# Editing a minibinder against isopentenyl-diphosphate Delta-isomerase

The target is isopentenyl-diphosphate Delta-isomerase from Bacillota.

Target sequence: MEIWDILDKQGNKTHRTIVRGEELKDGEYHLVVHIWIMNSKGEFLIQRRADTLKLMPGMWAATGGSALAGEDSKTAALREVKEELGIDINSDSIHKIWRVTRKHNLADVWFVKDDVNIEDLELLEEEVSHAKWVTKEELKSMVTKGEFHNYGAEYFRKLYEYALDTY

Starting binder: MLKFALSEDYQGEIPDDATREELIEILTEAVEEAYGEDLSEVGYRQTFFFYEGDKFKAKVSLEFDDPDSDDPDSLKLSIYEP

A model of the two together, with the target as the first chain:
């Protein structure tokens, strides 16, 4: 059972909480984090949802999840990477690049450059079946084919612009 | 009633008697509601996971008929069963 802080549209805590799966009201949000890991070759680390999951089995996506009640965005981002991929990212190397407003969530997009070794990953098997490095071109192809979650054109445009500027 | 997931945070329902046109309309509104943008601005292909109860039944794509088009009148549905 996960418990989330309820936020207003500006991301301020309302000091109320909700259990995951309960319905948020209009004007209520919870915090989500997405973490993009890029290596020195400009490739992105992506993960595949386990086939045993009820929601969207086999879909590829970035690492991510919901912030827990009382957790700030960076803490949530580092925790999700550790839980899903089994690696420790230096907290000084991760940067929030922008925030996306969705109907009932605020999604913080975090970016880190790290030459993570695939062999060092410890995947949470119940949630993540595979992880791999992909080029920008491979990622675009996977999105077009419906294999990778389509976060939206503006989202990917900003991601690619940021990645290019930091390369 | 069929259920769908667009993302972990956005799920919905389809009436059993929905026509193809009604289905396209519901899914288009789901994308726009979920992203706060119309479909042409979000991207031209969105994948939905359809369920009967808790059982995954099919992936359904909503996309423009021409991949270079942003004309809403050119939307199409494609169904991909597991």

All structures and binding effects described here, however plausible, are computed predictions rather than measurements.

## Round 1: Gln11Arg + Tyr51Trp + Phe56Leu

Do these edits bring about stronger binding than the starting design shows?

Prediction: No, binding weakens greatly. Originally, these three strand residues touch target Lys54 through Pro57, with binder Tyr51 hydrogen bonding to the backbone of target Lys54 and Met56. The variant cannot be placed reliably. Losing the tyrosine hydroxyl is one possible cause.

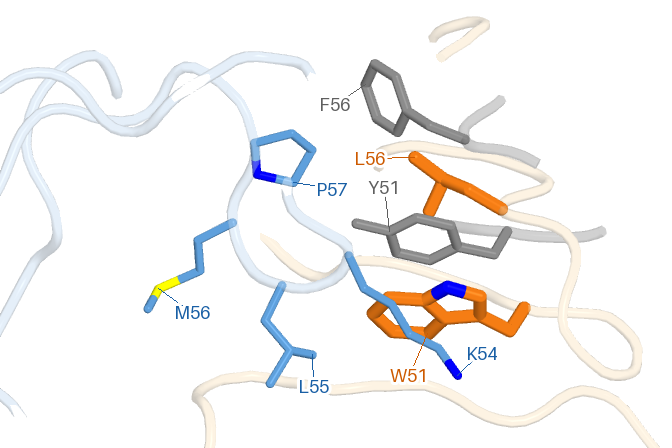
Tyr51Trp and Phe56Leu beside target Lys54 through Pro57, with old side chains gray, new ones orange and target residues blue. In every panel, a dashed line is a polar contact in that particular model; only those that persist from model to model count as bonds in the text.

## Round 2: Ser7Tyr + Glu33Thr + Tyr35Trp

Is it true, as a colleague thinks, that this variant binds more poorly than the start?

Prediction: Yes, much more poorly, and its position is uncertain. In the starting binder's helix, Glu33 forms a salt bridge with target Lys103, while Tyr35 rests against target Arg102 and hydrogen bonds to the Asn150 backbone. The edits remove that charge and hydroxyl, and add bulk at the lightly contacting strand residue Ser7.

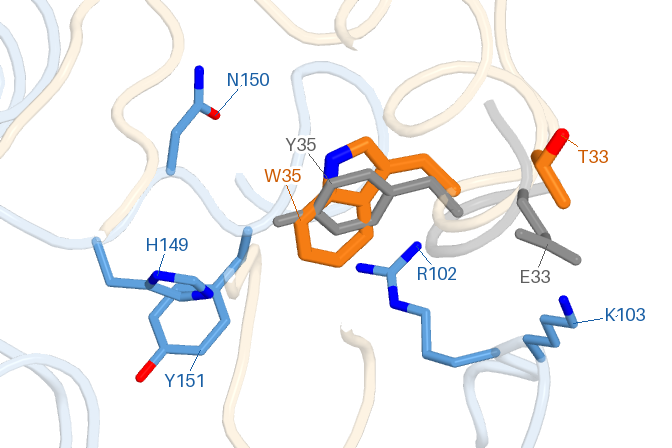
Tyr35Trp and Glu33Thr near target Arg102, Lys103 and Asn150.

## Round 3: Glu8Ile + Arg45Tyr

Is it correct to say that Glu8Ile + Arg45Tyr outperforms the start?

Prediction: No, it underperforms badly, with no dependable pose. Binder Glu8, in a loop, pairs with target Arg20 and Arg49, salt bridges that isoleucine cannot make. The strand edit may also cost the hydrogen bond from binder Arg45 to the backbone of target Thr144.

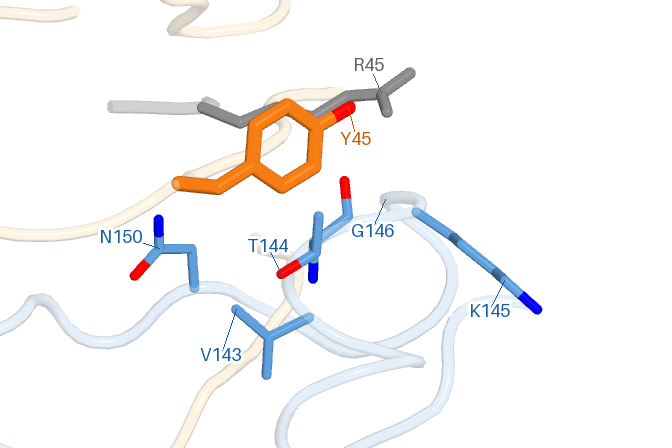
Arg45Tyr, overlaid on the earlier pose, near target Thr144, Lys145 and Asn150.

## Round 4: Ser7Leu + Asp9Leu

Does Ser7Leu + Asp9Leu strengthen binding?

Prediction: No, binding is weaker than at the start. Binder Ser7 only grazes target Met56 and His149, but the loop residue Asp9 hydrogen bonds to target His30 and Asn105. A leucine side chain cannot, which may explain the loss, although the new contacts are unresolved.

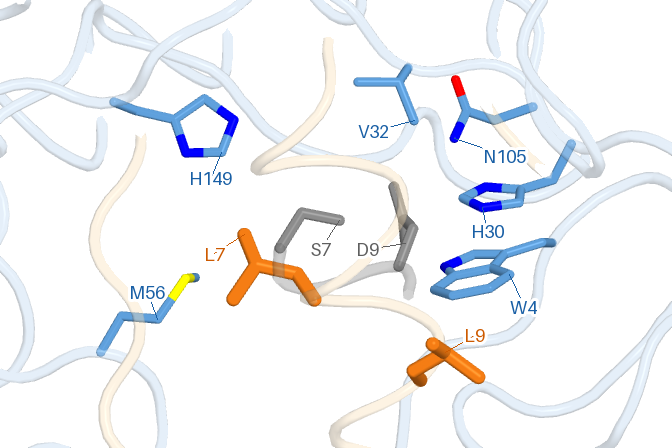
Asp9Leu and Ser7Leu, overlaid on the earlier pose, near target His30, Met56, Asn105 and His149.

## Round 5: Ala5Gly + Asp9Leu

A colleague expects Ala5Gly + Asp9Leu to bind more poorly than the start. Do you agree?

Prediction: Binding is far poorer, and no clear pose emerges. The binder again loses its Asp9 carboxylate, and glycine may loosen the strand where Ala5 brushes target Leu55 and Met56. Both Asp9Leu variants lose, but neither isolates that edit.

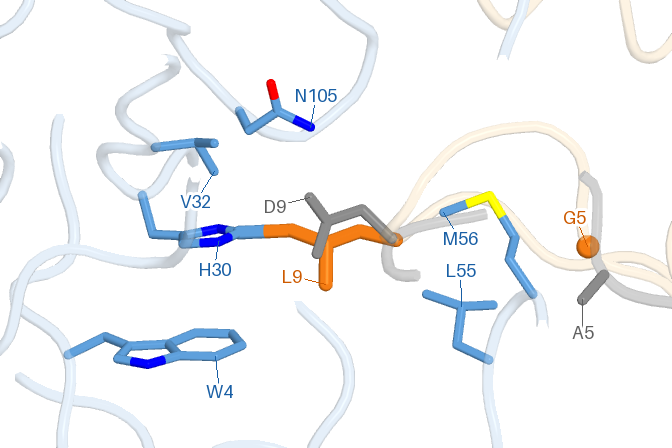
Asp9Leu and Ala5Gly near target His30, Leu55, Met56 and Asn105.

## Round 6: Arg45Tyr + Phe49Leu

Is it fair to say that Arg45Tyr + Phe49Leu outperforms the start?

Prediction: No, it falls far short and cannot be positioned with confidence. Binder Phe49, on the same strand as Arg45, lies against target Met56, Pro57 and Met59. Leucine may cover this hydrophobic patch less fully, and losing the arginine could also contribute.

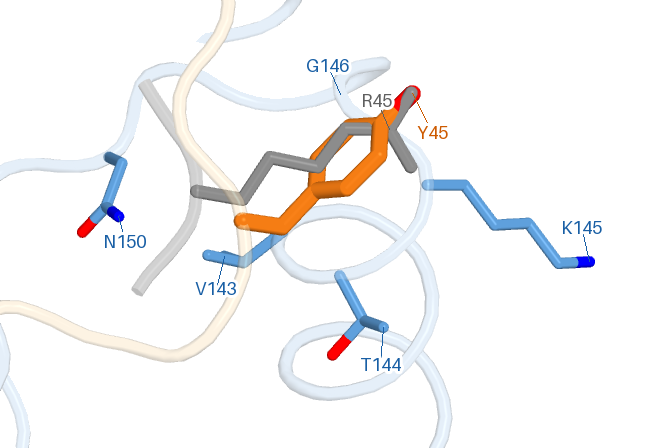
Arg45Tyr beside target Thr144, Lys145 and Asn150.

## Round 7: Glu8Asp + Phe49Tyr + Tyr51Phe

Do these conservative edits give stronger binding than the start?

Prediction: No, binding weakens sharply. The binder's acid at position 8 has less reach toward the target arginines, position 49 gains a hydroxyl beside the hydrophobic patch, and position 51 loses its hydrogen-bonding hydroxyl. Without a trustworthy pose, all three remain suspects.

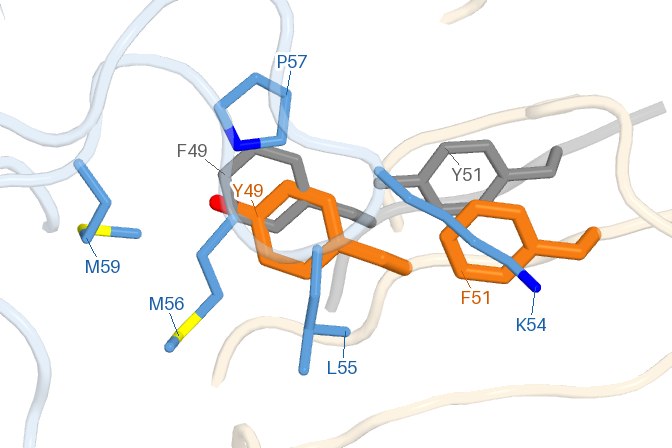
Phe49Tyr and Tyr51Phe near target Lys54, Met56, Pro57 and Met59.

## Round 8: Glu33Asp + Tyr35Leu + Phe49Ile

Does this variant bind more poorly than the start, as a colleague suspects?

Prediction: Yes, by a wide margin, and its placement is unclear. The binder gives up two aromatic contacts and shortens the acid that pairs with target Lys103. The smaller side chains may no longer span the interface.

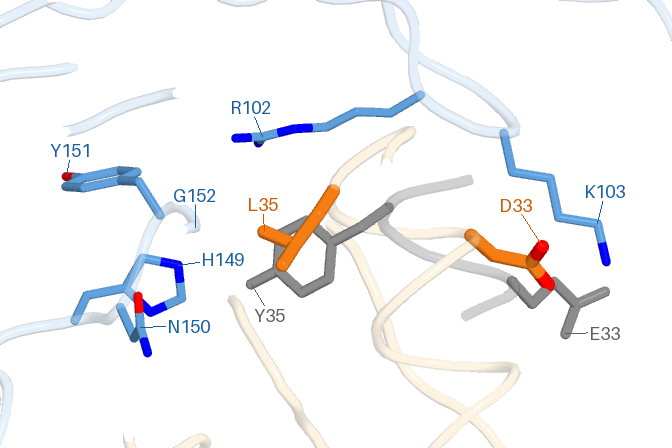
Tyr35Leu and Glu33Asp near target Arg102, Lys103 and Asn150.

## Round 9: Phe49Tyr + Asp54Gln

Is it correct that Phe49Tyr + Asp54Gln outperforms the start?

Prediction: No, it underperforms, and its contacts are uncertain. Neutral glutamine cannot keep the salt bridge between binder loop residue Asp54 and target Lys54. The added hydroxyl at binder position 49 may also suit its nonpolar neighbors poorly.

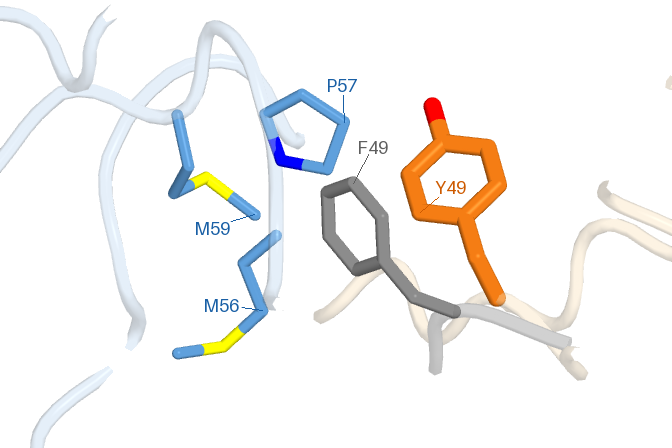
Phe49Tyr, overlaid on the earlier pose, beside target Met56, Pro57 and Met59.

## Round 10: Ala34Tyr + Val42Asn

Does Ala34Tyr + Val42Asn bring about stronger binding than the start?

Prediction: Yes, much stronger, making this the best design so far. In the binder's helix, Ala34 scarcely reaches the target, whereas Tyr34 packs against target Arg102 and hydrogen bonds to it through its own backbone. Binder loop residue 42 still bonds to the backbone of target Ala153.

Elsewhere, binder Tyr35 gains packing against target Asn150 and Gly152, and binder Gln46 gains a hydrogen bond to Asn150, though binder Arg45 and Thr47 each lose a contact. A broader helix surface and a more polar loop plausibly help, but the two effects cannot be separated.

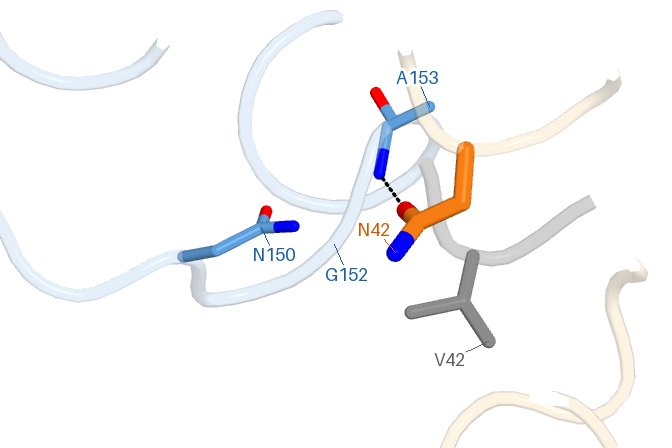
Val42Asn beside target Asn150, Gly152 and Ala153.

## Round 11: Ser40Ala + Tyr44Arg + Phe56Leu

A colleague thinks these edits weaken the round 10 design. Is that so?

Prediction: No, it binds more strongly, and all three edits carry forward. Binder Leu56 keeps phenylalanine's contact with target Pro57, while loop positions 40 and 44 make no lasting contact before or after. Hydrogen bonds appear from binder Asp9 to target His30 and from the binder's Asn42 backbone to target Asn150, so the benefit may be indirect. The result also suggests that round 1 suffers from its other two edits.

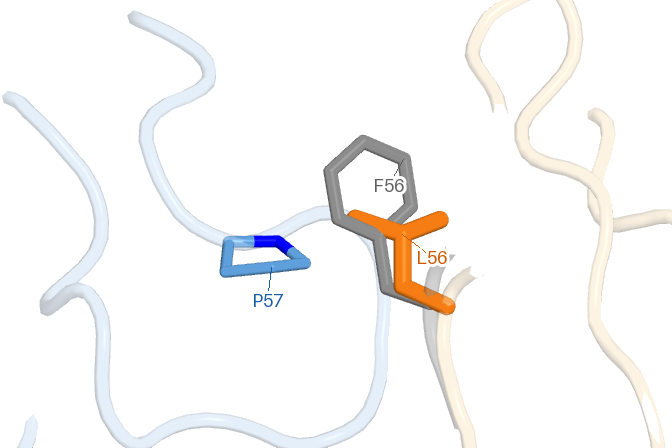
Phe56Leu beside target Pro57.

## Round 12: Tyr34Arg + Arg45Pro + Tyr51Arg

Can this variant be said to outperform the round 11 design?

Prediction: No, it underperforms severely, with no credible pose. Before these edits, binder Tyr34 touches target Arg102, Lys103 and Asn105. Arginines at binder positions 34 and 51 may be repelled near target Arg102 and Lys54, while proline could distort the strand at position 45.

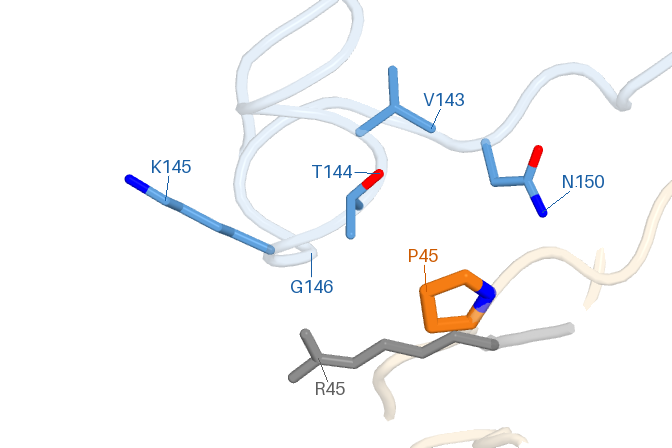
Arg45Pro, overlaid on the earlier pose, near target Thr144, Lys145 and Asn150.

## Round 13: Leu6Tyr + Tyr51Gln

Does Leu6Tyr + Tyr51Gln improve on the best design so far?

Prediction: No, binding drops steeply and the pose is unresolved. Glutamine may fail to reproduce binder Tyr51's hydrogen bonds and its packing against target Leu55. Binder Leu6 hardly meets the target, but enlarging it could disturb its strand.

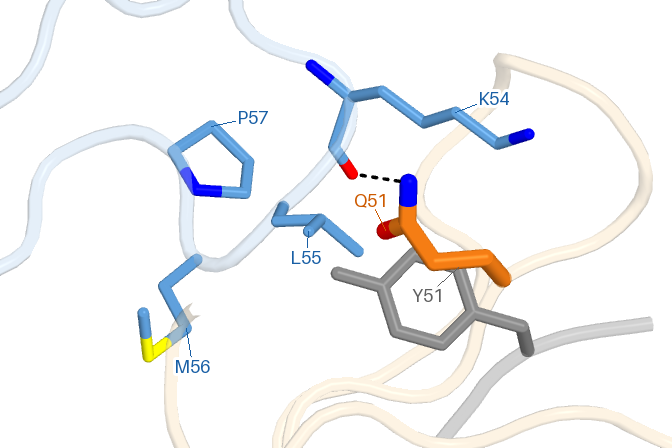
Tyr51Gln beside target Lys54 through Pro57.

## Round 14: Ser7Leu + Glu41Phe

Would you share a colleague's view that Ser7Leu + Glu41Phe binds more poorly than the best design so far?

Prediction: Yes, far more poorly. Binder Leu7 gains packing against target His149, while loop residue 41 still only skims target Ala153. However, binder Glu8 loses both salt bridges and its contact with target Met56, which probably outweighs the added packing.

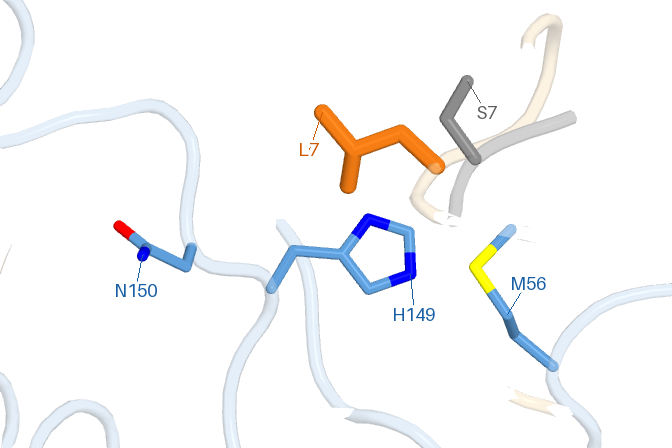
Ser7Leu near target Met56, His149 and Asn150.

## Round 15: Gln46His + Phe49Glu

Is it accurate to say that Gln46His + Phe49Glu outperforms the best design so far?

Prediction: No, it does much worse. Binder strand position 46 loses its hydrogen bond to target Asn150. Binder Glu49 touches target Met56 and bonds to its backbone, but abandons Pro57 and Met59, suggesting that a charge fits this patch poorly. Binder Glu8, Asp9 and Tyr51 also lose contacts.

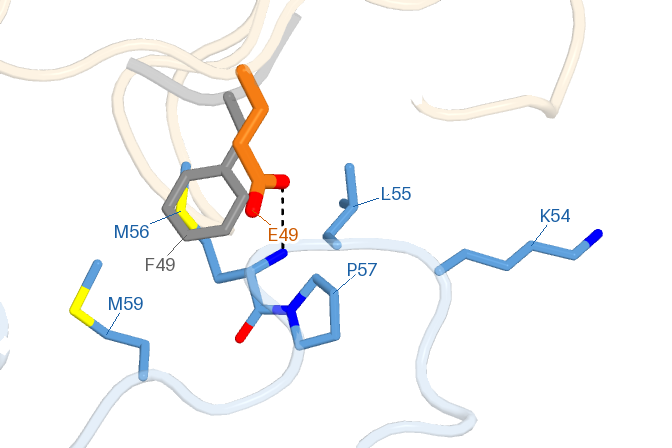
Phe49Glu near target Met56, Pro57 and Met59.

## Round 16: Thr28Ser + Asp68Glu

Does Thr28Ser + Asp68Glu give stronger binding than the best design so far?

Prediction: Yes, stronger binding results, and both edits are kept. Neither binder position, 28 in the helix or 68 in a loop, holds a target contact before or after, so the contacts do not explain the gain.

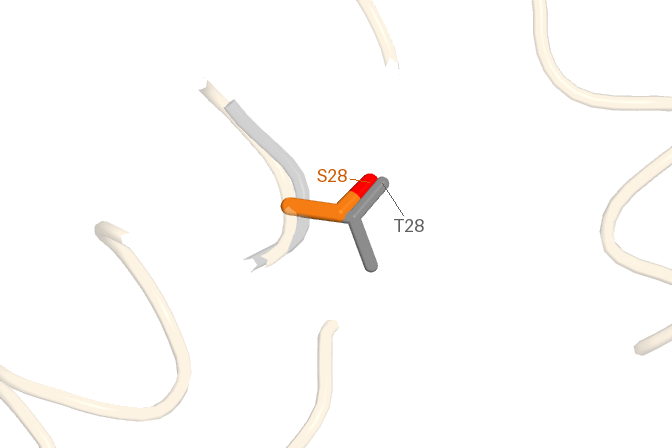
Thr28Ser, with no target residue close enough to draw.

## What this target wants from a binder

The best design overall comes from round 16 and is predicted to bind far better than the start, with a confidently modelled interface. It carries Thr28Ser + Ala34Tyr + Ser40Ala + Val42Asn + Tyr44Arg + Phe56Leu + Asp68Glu.

Final binder: MLKFALSEDYQGEIPDDATREELIEILSEAVEEYYGEDLAENGRRQTFFFYEGDKLKAKVSLEFDDPESDDPDSLKLSIYEP

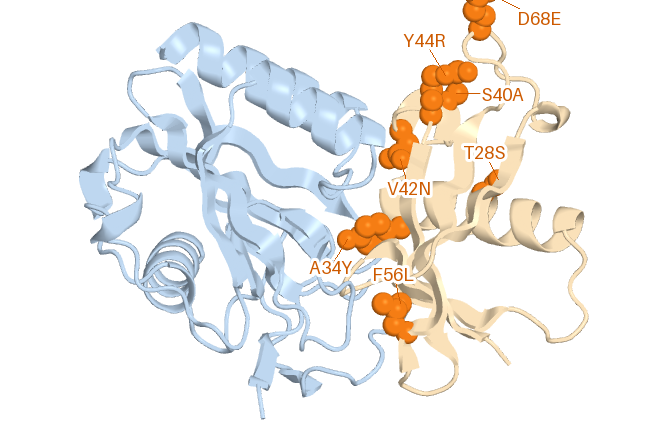
The final complex, with the target pale blue, the binder pale orange and side chains that differ from the start as orange spheres.

The predictions favor binder acids facing target bases: Glu8 with Arg49, Glu33 with Lys103 and Asp54 with Lys54. They favor binder Phe49 on the target's Met56, Pro57 and Met59 patch, with binder Tyr51 bonding to the adjacent backbone and leucine sufficing at position 56. Binder Tyr34 and Tyr35 supply aromatic packing against target Arg102. Polar side chains complete the interface, with binder Asp9 at target His30 and Asn105, binder Asn42 and Gln46 at target Asn150, and binder Arg45 at the backbone of target Thr144 and Lys145.

The predictions disfavor variants that shorten or neutralize those acids, or that replace binder Tyr35, Arg45, Phe49 or Tyr51. Because every round combines edits, each of these single-position preferences remains an inference.